An arginine, with its long stem and charged tip, projects from a helix in the middle of the site studied here on FliS, a flagellar protein from Veillonellaceae. The binder was a nanobody, numbered sequentially along its chain. All structures and outcomes came from computational prediction, and real binding may differ.

The target sequence was: MTGQLQRNRSVSKDTERRKAMNTMYDAVMKMEQLLGVYERLIDDLAGYMKENGIDYTNDDSVHPAIMLYSEAGRIYSRLLRTRKMEDLLRMEGEYNLMNGMVNEMKAGAWANLSGEDVSRKVM

The starting nanobody was: EVQLVESGGGLVQTGGSLRLSCTASGSISSFIFMGWYRQVPGTQYELVAGISLVGVTDYEDSVKGRFTISRDNAKNTLYLQMNSLKPEDTGMYYCAGIGGRGRFSSWGQGTQVTVSS

The predicted pose of the binder on its target:
Amino acid sequence: MTGQLQRNRSVSKDTERRKAMNTMYDAVMKMEQLLGVYERLIDDLAGYMKENGIDYTNDDSVHPAIMLYSEAGRIYSRLLRTRKMEDLLRMEGEYNLMNGMVNEMKAGAWANLSGEDVSRKVM
Amino acid sequence: EVQLVESGGGLVQTGGSLRLSCTASGSISSFIFMGWYRQVPGTQYELVAGISLVGVTDYEDSVKGRFTISRDNAKNTLYLQMNSLKPEDTGMYYCAGIGGRGRFSSWGQGTQVTVSS
Repeated sequence: MTGQLQRNRSVSKDTERRKAMNTMYDAVMKMEQLLGVYERLIDDLAGYMKENGIDYTNDDSVHPAIMLYSEAGRIYSRLLRTRKMEDLLRMEGEYNLMNGMVNEMKAGAWANLSGEDVSRKVM
Repeated sequence: EVQLVESGGGLVQTGGSLRLSCTASGSISSFIFMGWYRQVPGTQYELVAGISLVGVTDYEDSVKGRFTISRDNAKNTLYLQMNSLKPEDTGMYYCAGIGGRGRFSSWGQGTQVTVSS
């Protein structure tokens, strides 16, 4: 019984170390996954704007694609500083919403929205 | 490749003000996000203030109401107005931008801000 108690303490300590390493590994993998999907979304938006003659360098630009592009960049900036899995999972939810908005915009669902309405949806 | 050069740091007393400038070698309109960062121990940069392509601003909680980020696309310059400075604001300040492909620009040497009691 004594040897079992000693092994149980040793196993518990090793289990805690492995759990901590697995948690850190999972967070790094999730962060890398999210960086990849946001980079792809940013590239897709830039390509869309180029193909449709939308100039995002214009100070007076209100086109929905410019708003989505700008917001994706802002979220990407925050992602680069995010380390906890809880926060990364929240940002995965933000990606899913952003990706859905991009698809709706490309499909023409936002054609009748005012600039104020677009701003409220994106921000 | 756009180069960013920080300036405007210095030594000021508590309650004082400084205006930091970040001058680019090319158009800052190519950045989807730009920001001022302060280096923390362990080589991590912490965002102090940032501004998006369309002008949405982000601030670290400790500087809200005291710092104002702005940019002048015609001068290819990003600014940080720092008011009501505290000793806690002391540090090396860097500017950086995220390009259209989602990577930070290179970090420069920064500009030192020192706030005395």

That arginine, the target's R74, lay against the binder's F33, S52, V56 and D58. CDR2 also hydrogen-bonded to the target's S70, while CDR3 reached its Y76 and L80. Each mutant was built on and compared with the best design so far, called the template.

The first replacement was R101->N in CDR3, where the arginine had only grazed the target's E39 and D43. Predicted binding was greatly reduced. The asparagine found no lasting contact, suggesting that even a loosely placed positive charge was useful beside these acidic residues.

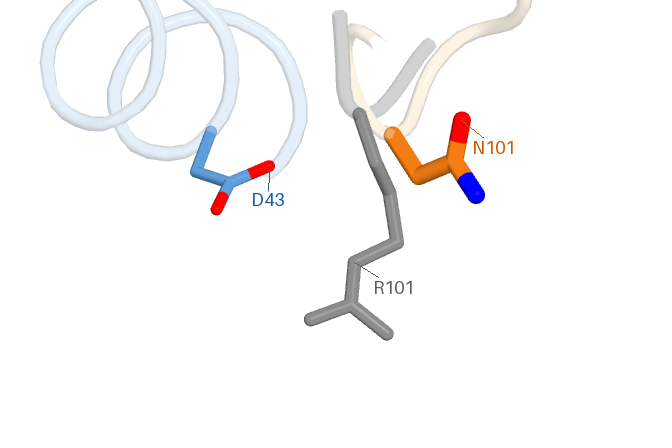
R101->N near the target's D43, with the old side chain gray, the new one orange and target residues blue. Dashes in these pictures mark polar contacts in a single prediction; some don't hold up in repeat predictions, and the text doesn't count them.

V56->Y, in CDR2, exchanged a valine that rested on the target's R74 and M123. This mutant underperformed badly in silico. The model could not place it with confidence, perhaps because the ring was too large for the space.

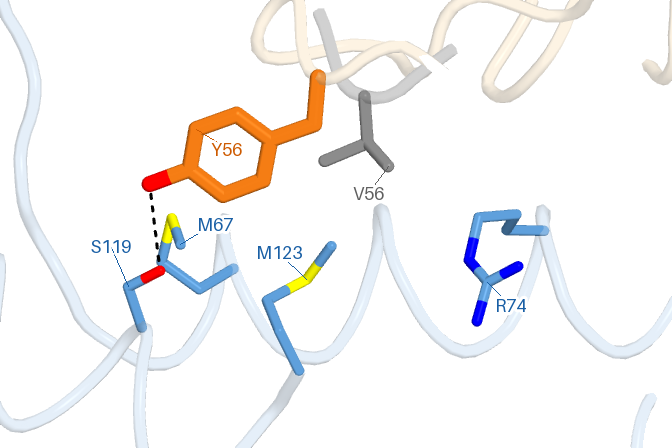
V56->Y with the target's M67, R74, S119 and M123.

I98->F, G100->M and G102->S came together in CDR3. I98 had lain against the target's Y76 and S77, G100 had brushed its I42, D43 and Y69, and the G102 backbone had hydrogen-bonded to its Y76. The combination was predicted to impair binding severely. No reliable pose emerged. Added bulk or lost glycine flexibility could have been responsible, but the replacements could not be separated.

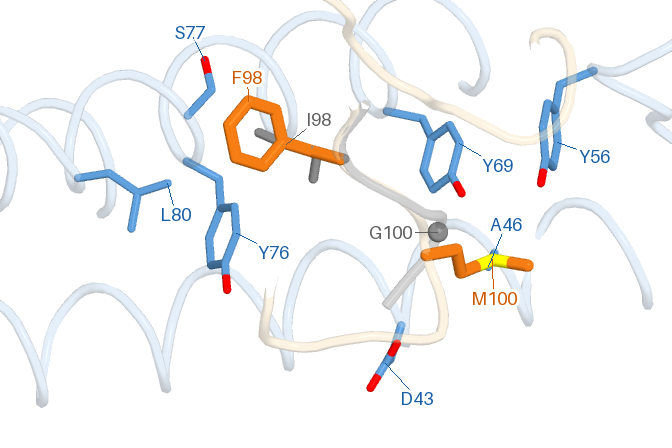
I98->F and G100->M with target residues including D43, Y69, Y76 and S77.

In CDR1, S30->R replaced a serine that had no stable contact with the target. Predicted binding was improved, and this mutant became the template. The arginine itself only skimmed the target's Y56 and T57. Elsewhere, the binder's R101 gained a salt bridge to the target's D43, while its S52 stopped leaning on R74. The benefit may therefore have been indirect, through a small settling of the loops.

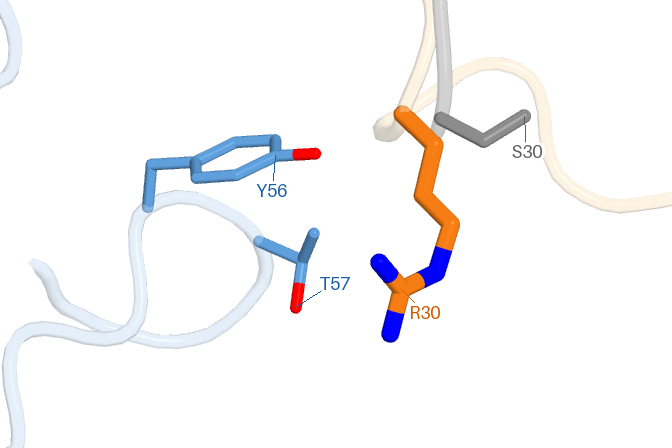
S30->R beside the target's Y56 and T57.

V56->F put a different ring in place of the valine beside the target's R74 and M123. It was a poorer predicted binder. The phenylalanine lay against the target's M67 and M123 but left R74, although the binder's S52 regained that contact. As with tyrosine, the ring seemed too big to sit where valine had.

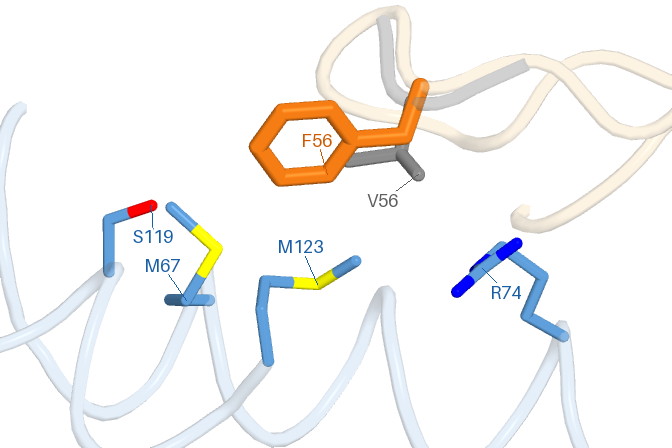
V56->F with the target's M67, R74, S119 and M123.

The next mutant combined G100->A, G102->A and F104->W. In the template, G100 lightly touched the target's I42, D43 and Y69, the G102 backbone bonded to its Y76, and F104 rested on its L80. Predicted binding fell sharply. A100 grazed the target's Y56 and Y69, A102 met Y76 without the hydrogen bond, and W104 covered S77 and L80. The salt bridge from the binder's R101 to D43 disappeared. Larger side chains may have reshaped CDR3 at the expense of its polar contacts, though no single replacement could be blamed.

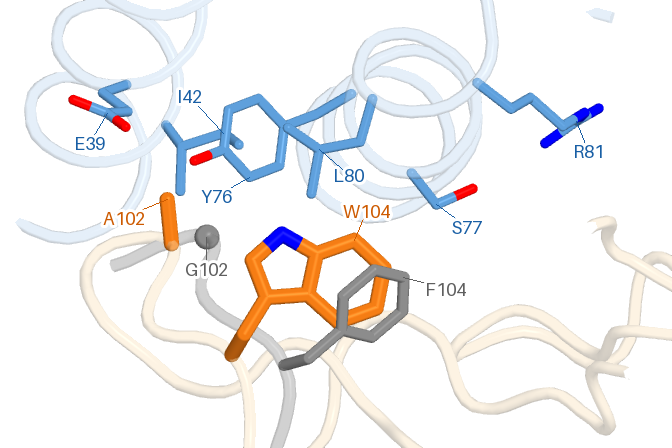
G102->A and F104->W with target residues including Y76, S77 and L80.

F33->Y added a hydroxyl to the CDR1 ring lying across the target's R74 and S77. The mutant outperformed the template in silico and took its place. Tyrosine kept the same partners, so the contacts did not explain the gain. A ring with a polar edge may simply have suited a surface of arginine and serine.

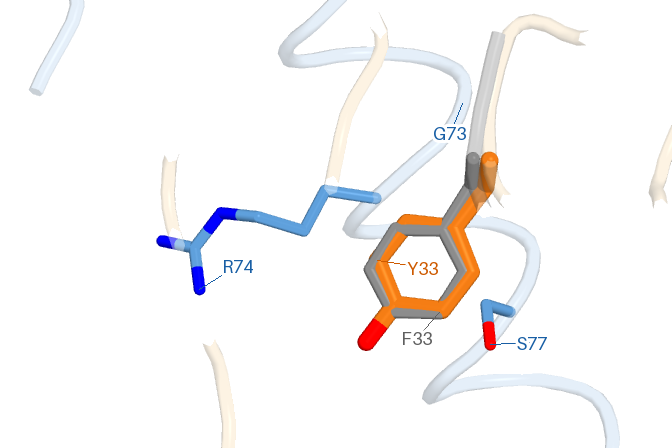
F33->Y with the target's G73, R74 and S77.

Y33->I then substituted a branched aliphatic side chain for that ring over the target's R74 and S77. This was predicted to diminish binding greatly, and the complex no longer had a dependable pose. Hydrophobicity alone was apparently no substitute for a flat aromatic face.

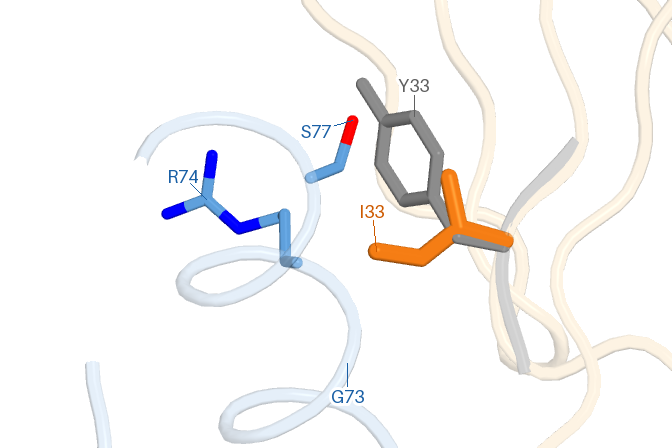
Y33->I, laid onto the earlier pose, with the target's G73, R74 and S77.

Y33->E placed a negative charge at the same position, where tyrosine touched the target's R74 and S77. The result was a far poorer predicted binder. Glutamate kept both partners and even hydrogen-bonded to S77, but the binder's V56 came away from R74 and its F104 from L80. The ring had probably helped to seat the neighbouring loops in a way that a flexible acid could not.

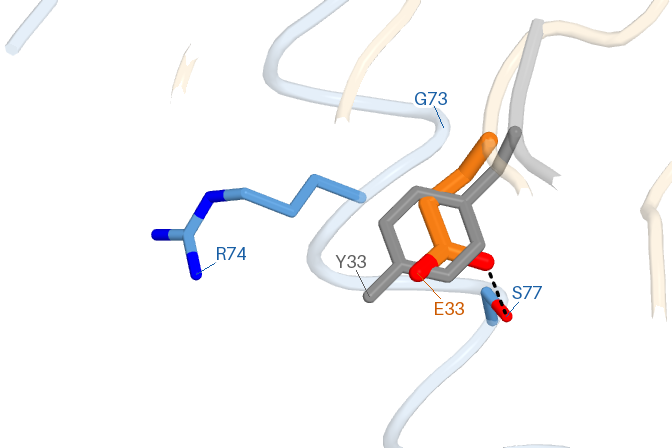
Y33->E with the target's G73, R74 and S77.

V54->T, D58->Y and G100->M were made together. V54 had contacted the target's M67 and S70, bonding to the latter through its backbone, D58 had formed a salt bridge with R74, and G100 had brushed the surface around D43 and Y69. The mutant underperformed by a wide margin in silico, with no trustworthy pose. Removing the charged partner of R74 was one plausible cause, but either accompanying replacement could have contributed.

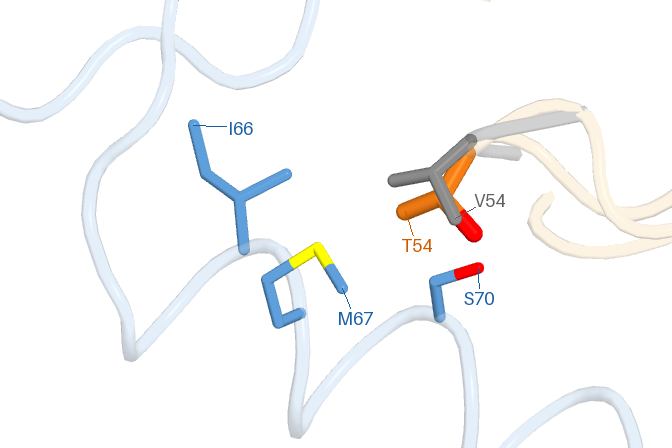
V54->T, laid onto the earlier pose, with the target's I66, M67 and S70.

Within CDR1, S29->D, I32->Y and Y33->I altered the residues touching, respectively, the target's T57, its I42, Y69 and G73, and its R74 and S77. Predicted binding was drastically reduced, and the placement of the nanobody became uncertain. Y33->I had done as much by itself, so little could be learned about the other two replacements.

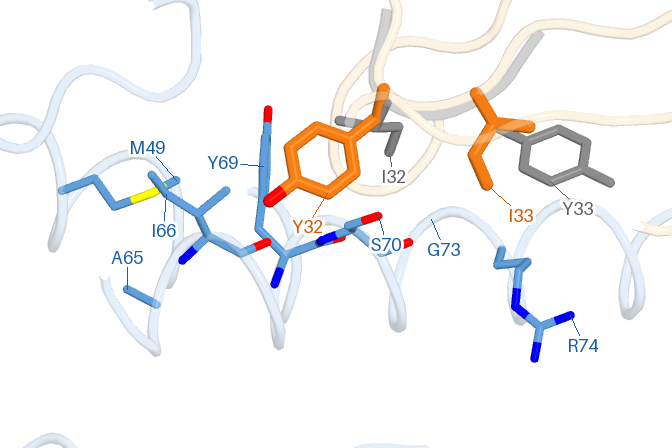
Y33->I and I32->Y, laid onto the earlier pose, with target residues including Y69, S70, G73 and R74.

V56->T exchanged the valine against the target's R74 and M123 for a polar residue of similar shape. Predicted binding was essentially unchanged, and the template kept its valine. Threonine preserved both contacts. Taken with the two aromatic replacements, this suggested that compact shape mattered more here than strict hydrophobicity.

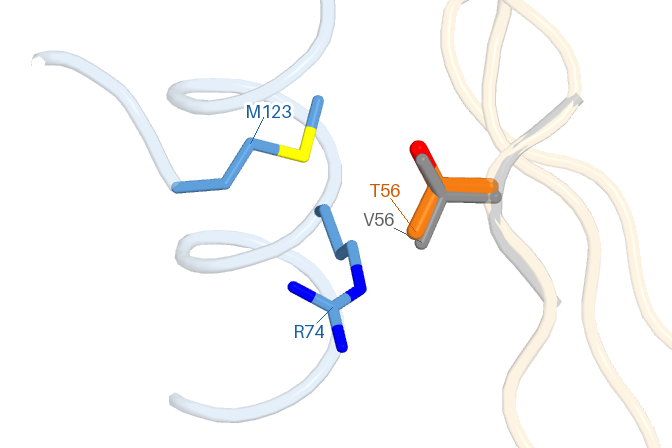
V56->T with the target's R74 and M123.

S105->T changed a CDR3 serine that had no persistent target contact. The mutant performed about as well as the template in silico and was not carried forward. Threonine also stayed clear of the target. The binder's R103 gained a salt bridge to the target's E32 while its G102 lost the hydrogen bond to Y76, changes that may have offset each other.

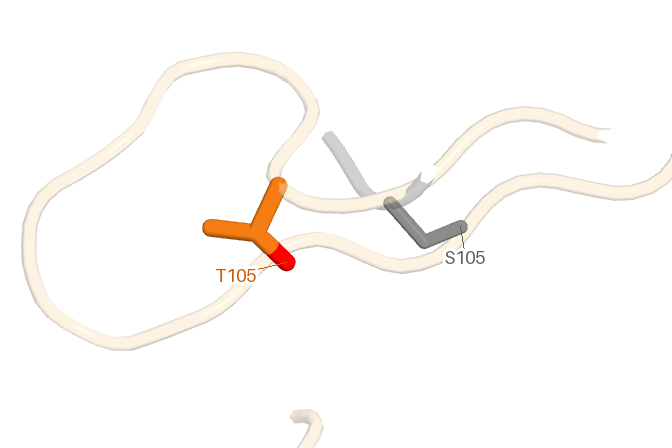
S105->T, with no target residue close enough to be drawn.

S29->L, I32->A and R103->N formed the next mutant. S29 had touched the target's T57, and I32 its I42, Y69 and G73, while R103 no longer held its initial salt bridge to E39 or any other stable contact. The set was predicted to boost binding and became the template. The pose shifted, with L29 settling on the target's Y56, A32 retaining only Y69, and N103 remaining free. The binder's Y33 now also reached G73, and the backbones of its R30 and R101 hydrogen-bonded to the target's Y69 and D43, respectively. A smaller residue at 32 may have let the loops approach while leucine supplied a hydrophobic contact, but the credit belonged to the set as a whole.

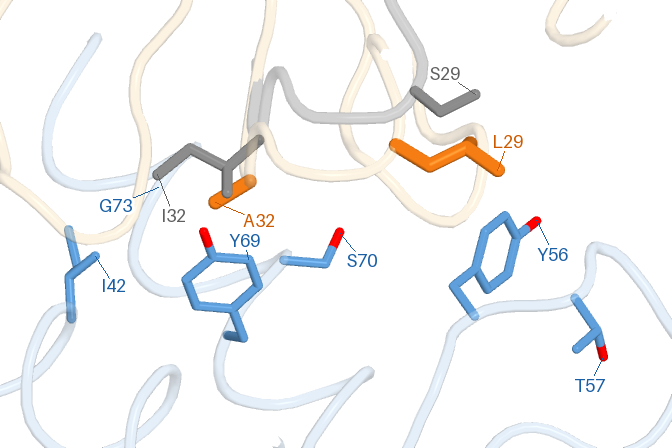
I32->A and S29->L with target residues including I42, Y56, T57 and Y69.

D58->I removed the CDR2 aspartate that lay against the target's R74 and paired with its charge. Predicted binding was heavily impaired. The nanobody adopted a different pose, with I58 against the target's A27, V28, M31, K84, M85 and L88. This largely hydrophobic patch did not compensate, suggesting that the salt bridge had helped to fix the original orientation.

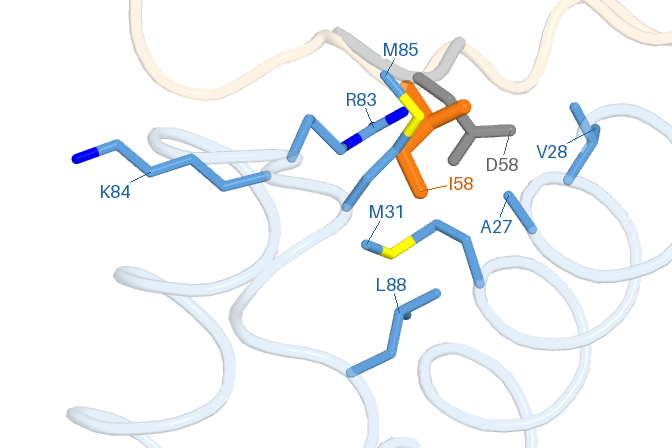
D58->I, with the old binder laid onto the new pose, near target residues including V28, M31, M85 and L88.

Y33->N put a small amide in place of the ring, which now spanned the target's G73, R74 and S77. This was a much poorer predicted binder. Asparagine held no lasting contact, the pose moved, and the binder's L53 and D58 lost their packing against the target's S70 and R74, respectively. As with glutamate, losing the ring seemed to loosen the interface well beyond position 33.

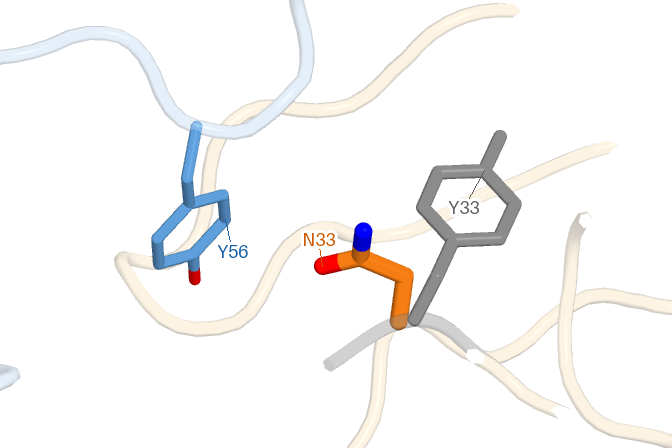
Y33->N, with the old binder laid onto the new pose, near the target's Y56.

The best design overall carried S29->L, S30->R, I32->A, F33->Y and R103->N. It far outperformed the starting nanobody in silico, with a confidently modelled interface.

Its sequence was: EVQLVESGGGLVQTGGSLRLSCTASGSILRFAYMGWYRQVPGTQYELVAGISLVGVTDYEDSVKGRFTISRDNAKNTLYLQMNSLKPEDTGMYYCAGIGGRGNFSSWGQGTQVTVSS

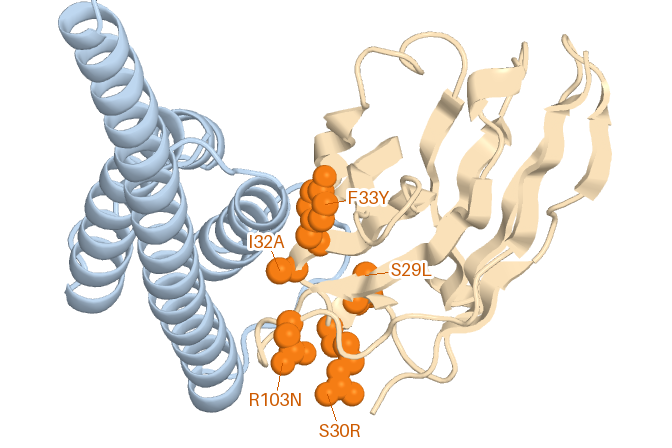
The final complex, with the target pale blue, the binder pale orange and side chains that differ from the start as orange spheres.

The predictions favored a binder built around the target's R74, with an aromatic ring at position 33, preferably tyrosine, aspartate at 58 for the salt bridge, and a compact valine or threonine at 56. Alongside, the binder's S52, L53 and V54 held the target's S70 through hydrogen bonds, while its Y37 and I98 engaged S77 and its L47 met R81, although none of these was tested alone. Toward the target's Y56 and Y69, the preferred CDR1 had arginine at 30, plus leucine at 29 and alanine at 32, the latter pair supported only together with N103. CDR3 fared best with arginine at 101 near the target's D43 and with its glycines at 100 and 102 retained. The changes to avoid were a non-aromatic residue at 33, a ring at 56, loss of the charge at 58 or 101, and several bulkier side chains introduced into CDR3 at once.